# Substitutions in a nanobody directed at a GNAT family acetyltransferase

A helical histidine marks the binding site on the target, a GNAT family acetyltransferase from the Bacteroidota/Chlorobiota group. The starting nanobody meets it with a framework tyrosine, while its complementarity-determining regions (CDRs) spread over nearby helices and loops. All structures and outcomes here are computed, and none has been measured experimentally.

Target sequence: MFEISTDKNKLDVSVIHQFLSQTYWAKGRTVAQVQTTINSCLCFGVYLNNEQIGFARVATDYAVFAYIMDVFILPEYRGKGYSKKLMEAVTTHKTLQECKVWMLKTKDAHGLYKQFGFTDLSHPEKLMEKLL

Starting nanobody: EVQLVESGGGLVQPGGSLRLSCAASGRDLSTGSNAWYRQAPGKGRELVAGINRYGNTVYADSVKGRFTISRDNAKNTLYLQMNSLRPEDTAVYYCVAFGRRRGDSSGGSGIFYAYWGQGTLVTVSS

A model of the two together, with the target as the first chain:
Amino acid sequence: MFEISTDKNKLDVSVIHQFLSQTYWAKGRTVAQVQTTINSCLCFGVYLNNEQIGFARVATDYAVFAYIMDVFILPEYRGKGYSKKLMEAVTTHKTLQECKVWMLKTKDAHGLYKQFGFTDLSHPEKLMEKLL
Amino acid sequence: EVQLVESGGGLVQPGGSLRLSCAASGRDLSTGSNAWYRQAPGKGRELVAGINRYGNTVYADSVKGRFTISRDNAKNTLYLQMNSLRPEDTAVYYCVAFGRRRGDSSGGSGIFYAYWGQGTLVTVSS
Repeated sequence: MFEISTDKNKLDVSVIHQFLSQTYWAKGRTVAQVQTTINSCLCFGVYLNNEQIGFARVATDYAVFAYIMDVFILPEYRGKGYSKKLMEAVTTHKTLQECKVWMLKTKDAHGLYKQFGFTDLSHPEKLMEKLL
Repeated sequence: EVQLVESGGGLVQPGGSLRLSCAASGRDLSTGSNAWYRQAPGKGRELVAGINRYGNTVYADSVKGRFTISRDNAKNTLYLQMNSLRPEDTAVYYCVAFGRRRGDSSGGSGIFYAYWGQGTLVTVSS
């Protein structure tokens, strides 16, 4: 049985931590940091037969802005359309429908996100970042 | 108040076995995920084994085949059976329970916590 849920009590934090700490964007992330990000975000768990196989979190004020982060499907479950189903759940979630500005970063999944209306920045000169 | 109390640590020879227990109070372990983490001297806390609310498990590669996590919902207790112990398994072992506080509403609105025990020392030494 396939399910996507925002119930944080269903989250398998060990799976999330184990995966994220080894990604290029979250290498070395501690379990304490994972817990903090879960507390601060709307979190989507992806489940197959009650096993967590994927995740996404949205940093959001529920009114204006949504920033999608830490999107993954575990490698052994990729190529089956689950990333698309996850993005459908995220972008259509009722609590996010007031948000007019949606952002994310991706290294190599541009084709997936374009299907949901994401584009290159229209005005990159207006964005600044501080990397530490 | 959520309390997690580990027991079962101690000194053991390489190749030996230990069974760690974590008695929980103030929170029903079956409502969220639980885990054993360990911290060796000079290192960060690392995952050893996890179990979700449905009983599905995950293991660090270094312990697969040797360690088994389990949960007794009736006793509200988490276990770690450790077999074929090696000197590199020497660490303080922590029980962790993840989830919302008792009484928080379901969905995305409650505060999500990680509750940690005090730790129990396992020393594997010849």

Numbering is sequential along each chain and follows no antibody scheme. Target residues are labelled as such; all others belong to the nanobody. Each round modifies the current lead, initially the starting design, and is judged against it.

## Round 1: G50P/R53K/Y54F

In CDR2, Gly50 grazes target Ser14, Arg53 forms a salt bridge with target Asp7, and Tyr54 hydrogen-bonds to target Lys10. The substitutions are predicted to be very harmful. No reliable binding mode emerges, perhaps because proline strains the loop while both polar contacts are disturbed.

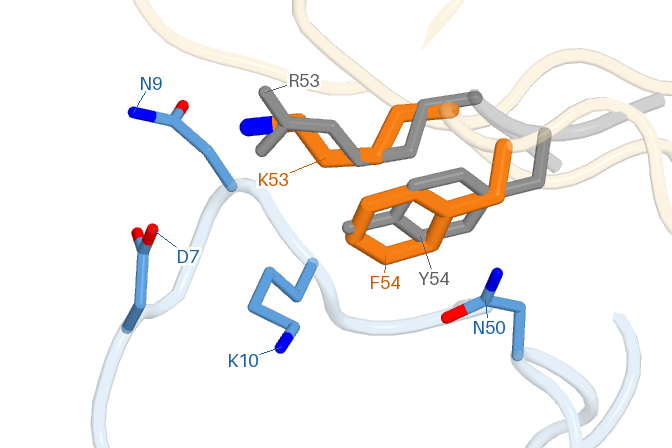
R53K/Y54F is shown with old side chains in gray, new ones in orange, and target Asp7, Asn9, Lys10 and Asn50 in blue. In every panel, a dashed line is a polar contact in that particular model; the discussion ignores those that don't recur across predictions.

## Round 2: N34E/F98L/R100Y

Asn34 in CDR1 brushes target Ser14. In CDR3, Phe98 rests on target Val13 and Val31, and the Arg100 backbone hydrogen-bonds to target Asn9. This set is predicted to destabilize the complex. Its contacts are uncertain, but leucine may cover the valines less fully.

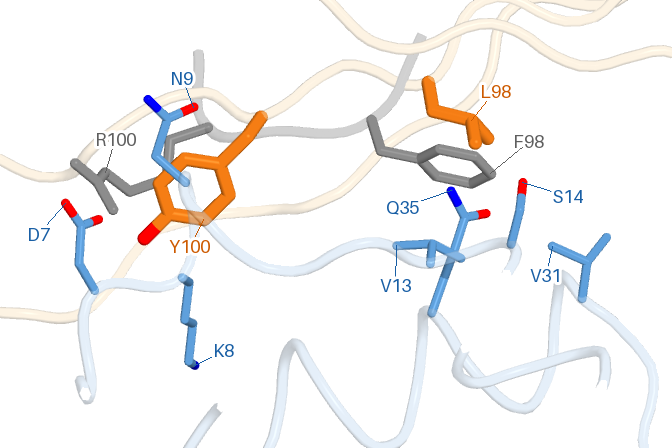
R100Y/F98L appears with target Asn9, Val13 and Val31.

## Round 3: G32S/G110S/I111R/A114Y

Gly32 in CDR1 lightly touches target Asn9. In CDR3, Gly110 and Ile111 skim target Lys8 and Asn39, respectively, and Ala114 sits against target Gln35. Strong destabilization is predicted, and the nanobody cannot be placed reliably. Lost glycine flexibility or crowding by tyrosine could be responsible.

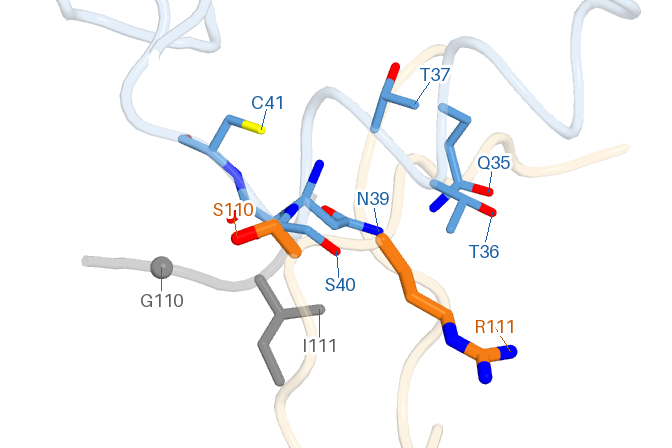
G110S/I111R is overlaid on the earlier pose, near target Gln35, Asn39 and Ser40.

## Round 4: R27L/A35N

Arg27 and Ala35 in CDR1 make marginal contact with target Asn9 and Ser14, respectively. Replacing them is predicted to be harmful and leaves the orientation unresolved. Such faint contacts do not explain the result.

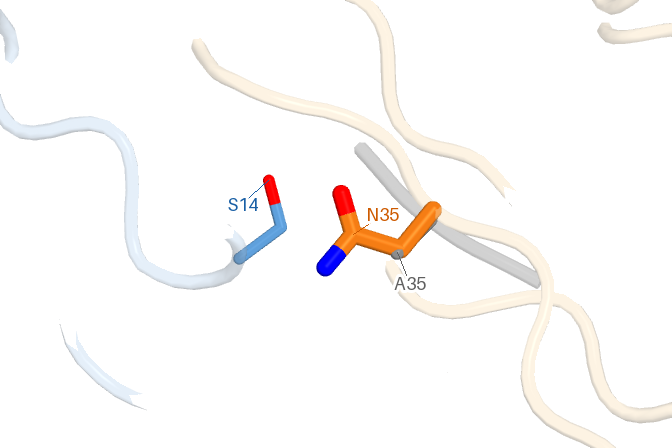
A35N is shown beside target Ser14.

## Round 5: N52L/F112L

Asn52 in CDR2 lies against target Asp12 and hydrogen-bonds to the backbone of target Asn50. Phe112 in CDR3 nestles among target Lys8, Val13, Gln35, Ile38 and Asn39. The pair is predicted to destabilize the complex severely, with no dependable geometry. Leucine cannot form asparagine's side-chain hydrogen bond and may underfill the space left by phenylalanine.

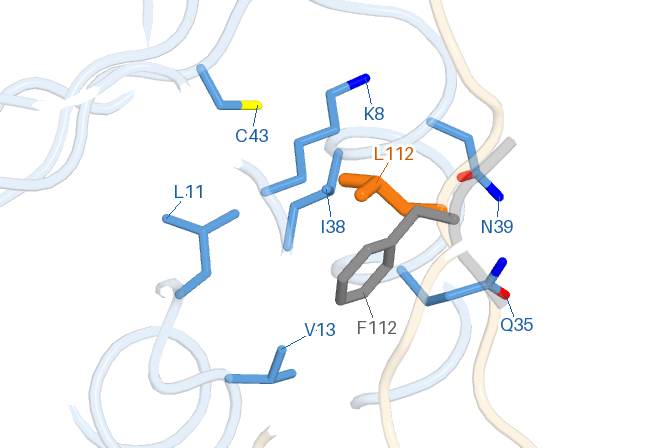
F112L is overlaid on the earlier pose, among target Lys8, Val13, Gln35, Ile38 and Asn39.

## Round 6: T31I/V58T/I111R

Thr31 in CDR1 grazes target Asn9, Val58 in CDR2 leans on target Val15, and Ile111 brushes target Asn39. Together the substitutions are predicted to be very helpful, and this variant becomes the current lead.

Ile31 and Arg111 keep the same faint contacts, while Thr58 only skims target Asp12, Val15 and Gln18. The contacts do not account for so large a gain, although threonine may suit its partly polar surroundings.

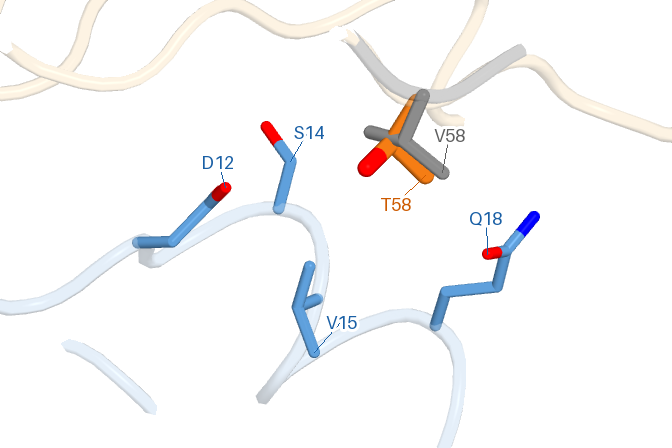
V58T appears with target Asp12, Ser14, Val15 and Gln18.

## Round 7: G32Q/N52L

Gly32 lies at the edge of target Asn9, and Asn52 bonds to the backbone of target Asn50. The prediction is a strongly destabilized complex with no clear arrangement. N52L is shared with round 5, which suggests that its lost hydrogen bond matters, though neither round isolates it.

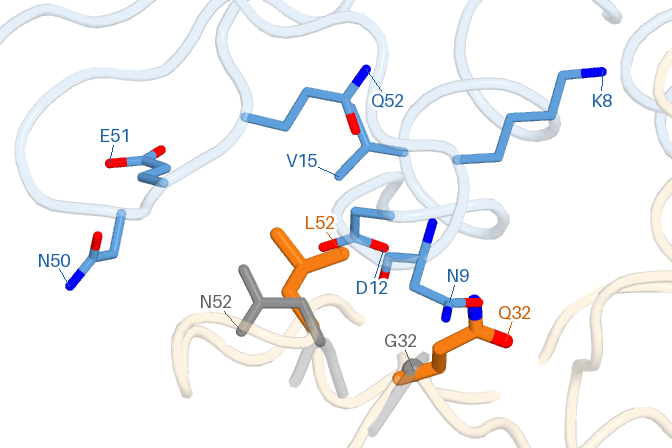
N52L/G32Q is overlaid on the earlier pose, near target Asn9, Asp12 and Asn50.

## Round 8: I31L/S33N

Ile31 lightly touches target Asn9, while Ser33 in CDR1 hydrogen-bonds to the backbone of target Leu11 and Val13. These substitutions are predicted to be highly harmful. New contacts cannot be assigned, but asparagine may be too long to reproduce serine's close approach to the backbone.

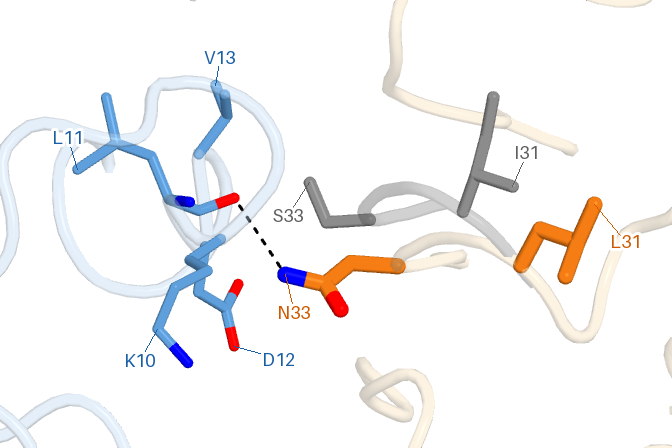
S33N/I31L is shown with target Lys10, Leu11, Asp12 and Val13.

## Round 9: F98V/R100W

Phe98 covers target Val13 and Val31, and Arg100 bonds through its backbone to target Asn9. Changing both is predicted to destabilize the complex greatly, leaving its geometry uncertain. As in round 2, a smaller residue at 98 may uncover the valines, or an aromatic ring at 100 may fit poorly.

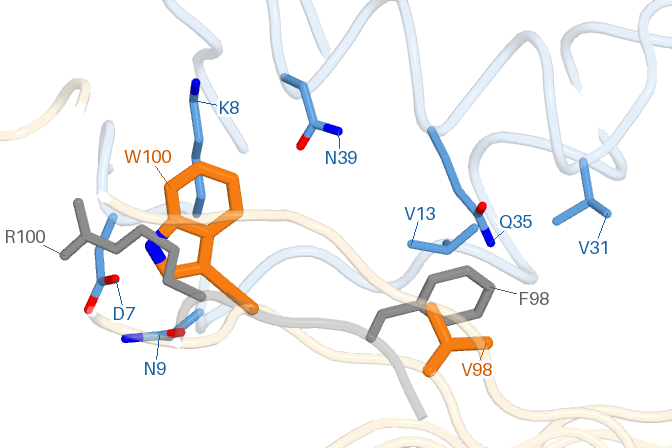
R100W/F98V appears with target Asn9, Val13 and Val31.

## Round 10: G32S/R100K/S106G/Y113R

Gly32 grazes target Asn9, to which the Arg100 backbone bonds. Further along CDR3, Ser106 has no persistent contact and Tyr113 brushes target Gln35. The combination is predicted to stabilize the complex and is carried forward.

Ser32 now rests against target Asn9, Lys100 retains the backbone bond, and neither Gly106 nor Arg113 adds a contact. The closer packing may contribute. Since G32S and I111R are both now accommodated, suspicion for round 3 shifts toward G110S or A114Y.

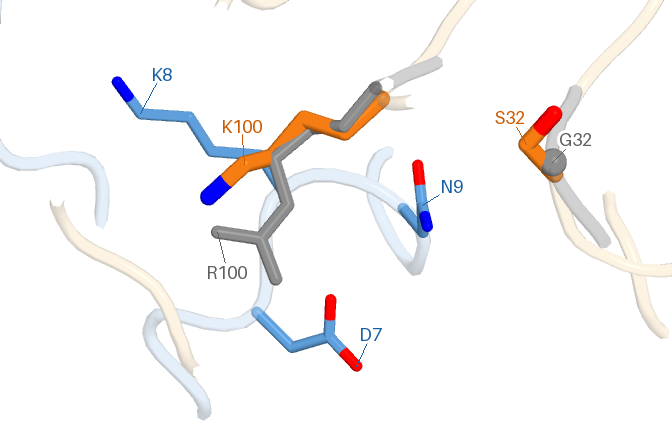
R100K/G32S is shown beside target Asp7, Lys8 and Asn9.

## Round 11: N34D/T57P

Asn34 skims target Ser14, and Thr57 in CDR2 makes no lasting contact. The pair is predicted to be helpful, so both join the current lead.

Neither new residue gains a contact. Elsewhere, Ser32 acquires a hydrogen bond to the backbone of target Asn9, and Phe112 stops packing against target Gln35. The benefit may be indirect, arising from loop shape or rigidity.

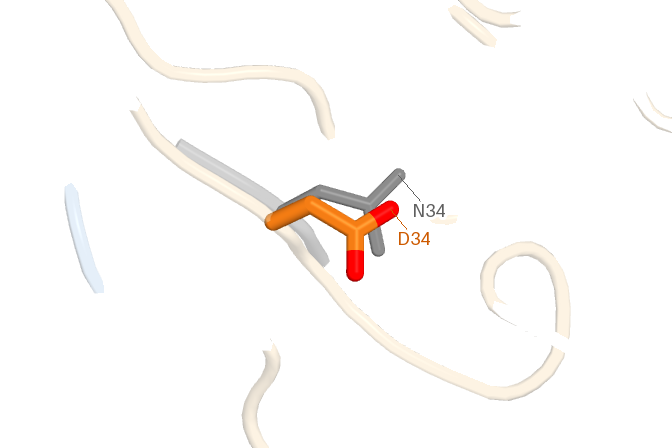
N34D is shown with no target residue near enough to draw.

## Round 12: N52R/N56S

Asn52 and Asn56 in CDR2 both hydrogen-bond to the backbone of target Asn50 and lie against target Asp12 and Glu51, respectively. Their replacement is predicted to be very harmful, and no trustworthy pose results. Arginine may be too long, and serine too short, to preserve those bonds.

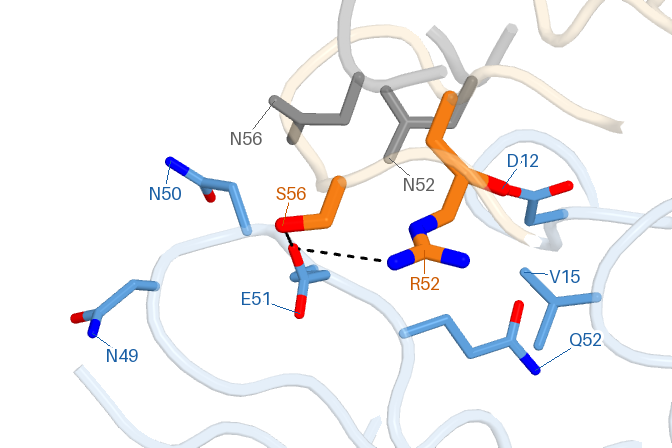
N52R/N56S appears with target Asp12, Asn50 and Glu51.

## Round 13: I31L/R113Q/A114N

Ile31 by now packs against target Asn9. Arg113 grazes target Gln35, on which Ala114 rests. The set is predicted to destabilize the complex strongly.

Leu31 only brushes target Asn9, Gln113 loses contact, and Asn114 stays against target Gln35. Ser32 and Lys100 lose their hydrogen bonds to target Asn9, and Ser32 also loses its packing there. This loosening probably outweighs new packing by Thr58 on target Val15 and Phe112 on target Gln35.

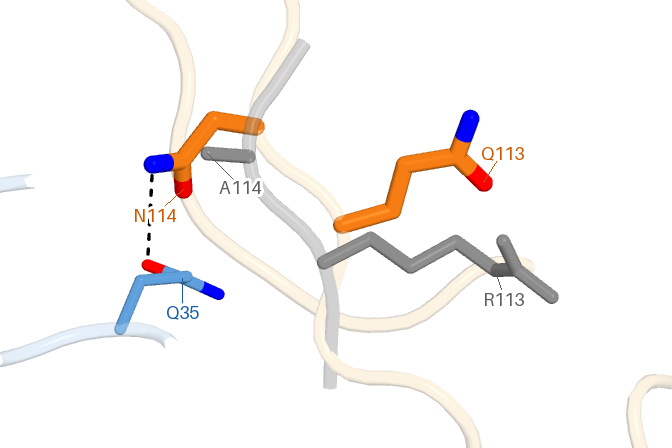
A114N/R113Q is shown beside target Gln35.

## Round 14: I31H/S33V/G99Y

Ile31 rests on target Asn9, which Gly99 in CDR3 skims, and Ser33 bonds to the backbone of target Leu11 and Val13. A very harmful effect is predicted, without a settled binding mode. Loss of the serine hydroxyl is a plausible cause, as is crowding by the new rings.

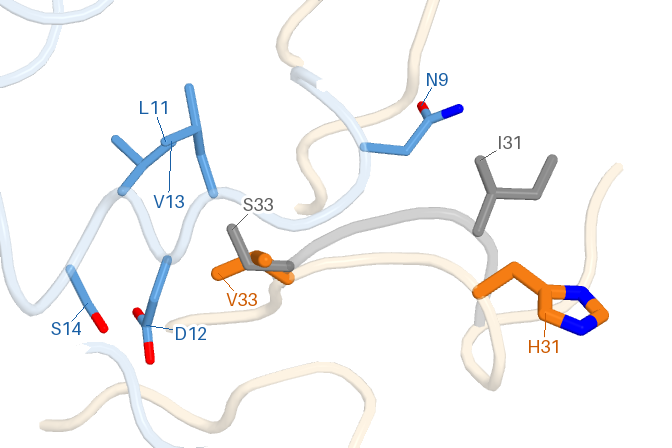
S33V/I31H appears with target Asn9, Leu11 and Val13.

## Round 15: D34S/T58V/R111P

Asp34 grazes target Ser14, Thr58 lightly touches target Asp12, Ser14, Val15 and Gln18, and Arg111 now leans on target Asn39. The complex is predicted to be greatly destabilized, and its contacts are unresolved. Restoring valine undoes part of round 6, but proline could also distort the backbone beside Phe112.

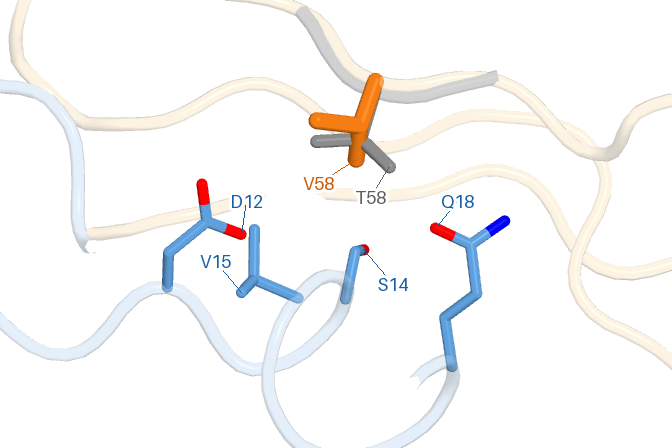
T58V is overlaid on the earlier pose, near target Asp12, Ser14, Val15 and Gln18.

## Round 16: S32H/A35S/R113I

Ser32 packs against target Asn9 and bonds to its backbone, while Ala35 and Arg113 brush target Ser14 and Gln35, respectively. The substitutions are predicted to be highly harmful.

His32 keeps the packing without the bond, Ser35 gains a hydrogen bond to target Ser14, and Ile113 remains peripheral. Phe112 loses a backbone hydrogen bond to target Gln35. The new bond apparently cannot offset these losses.

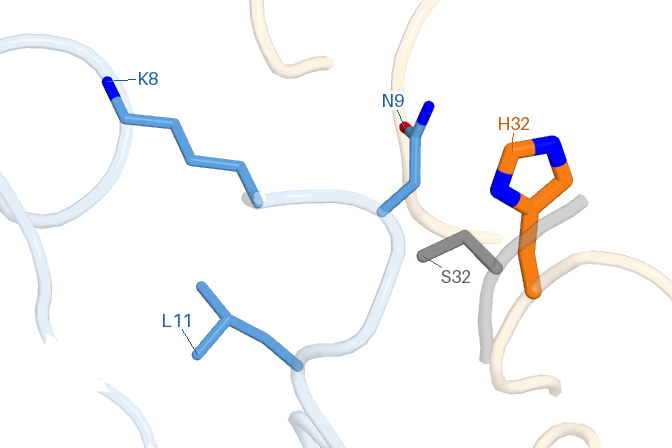
S32H is shown with target Lys8, Asn9 and Leu11.

## The resulting design

The best design comes from round 11 and carries T31I/G32S/N34D/T57P/V58T/R100K/S106G/I111R/Y113R. Together these substitutions are predicted to stabilize the complex greatly relative to the start, and the interface is modelled with confidence.

Final nanobody: EVQLVESGGGLVQPGGSLRLSCAASGRDLSISSDAWYRQAPGKGRELVAGINRYGNPTYADSVKGRFTISRDNAKNTLYLQMNSLRPEDTAVYYCVAFGKRRGDSGGGSGRFRAYWGQGTLVTVSS

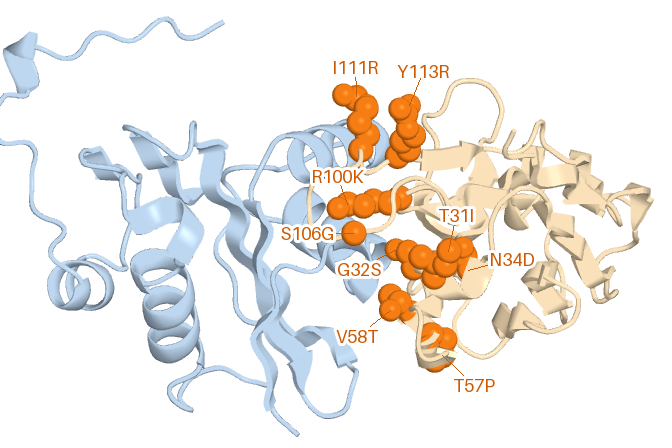
The final complex is shown with the target in pale blue, the nanobody in pale orange, and side chains that differ from the start as orange spheres.

## What the target asks of a binder

Because substitutions always come in groups, preferences at single positions are inferences. The predictions favor aromatic cover for the target's helices, with Phe98 over target Val13 and Val31, and Phe112 against target Lys8, Val13, Ile38 and Asn39. Tyr37 on target His17, Leu47 and Tyr59 at target Gln18, and Trp116 on target Val31 also carry the interface, although they are never varied.

Along the target's exposed backbone, the predictions favor compact polar side chains: Ser32 for target Asn9, Ser33 for target Leu11 and Val13, and Asn52 and Asn56 for target Asn50. At the rim, they favor Ile31, Thr58 and Arg111 as a set.

The predicted gains all come from changing peripheral side chains while these anchors are kept or added. The changes to avoid are shrinking Phe98 or Phe112, enlarging Ser32, Ser33 or Ala114, and replacing the backbone-binding asparagines.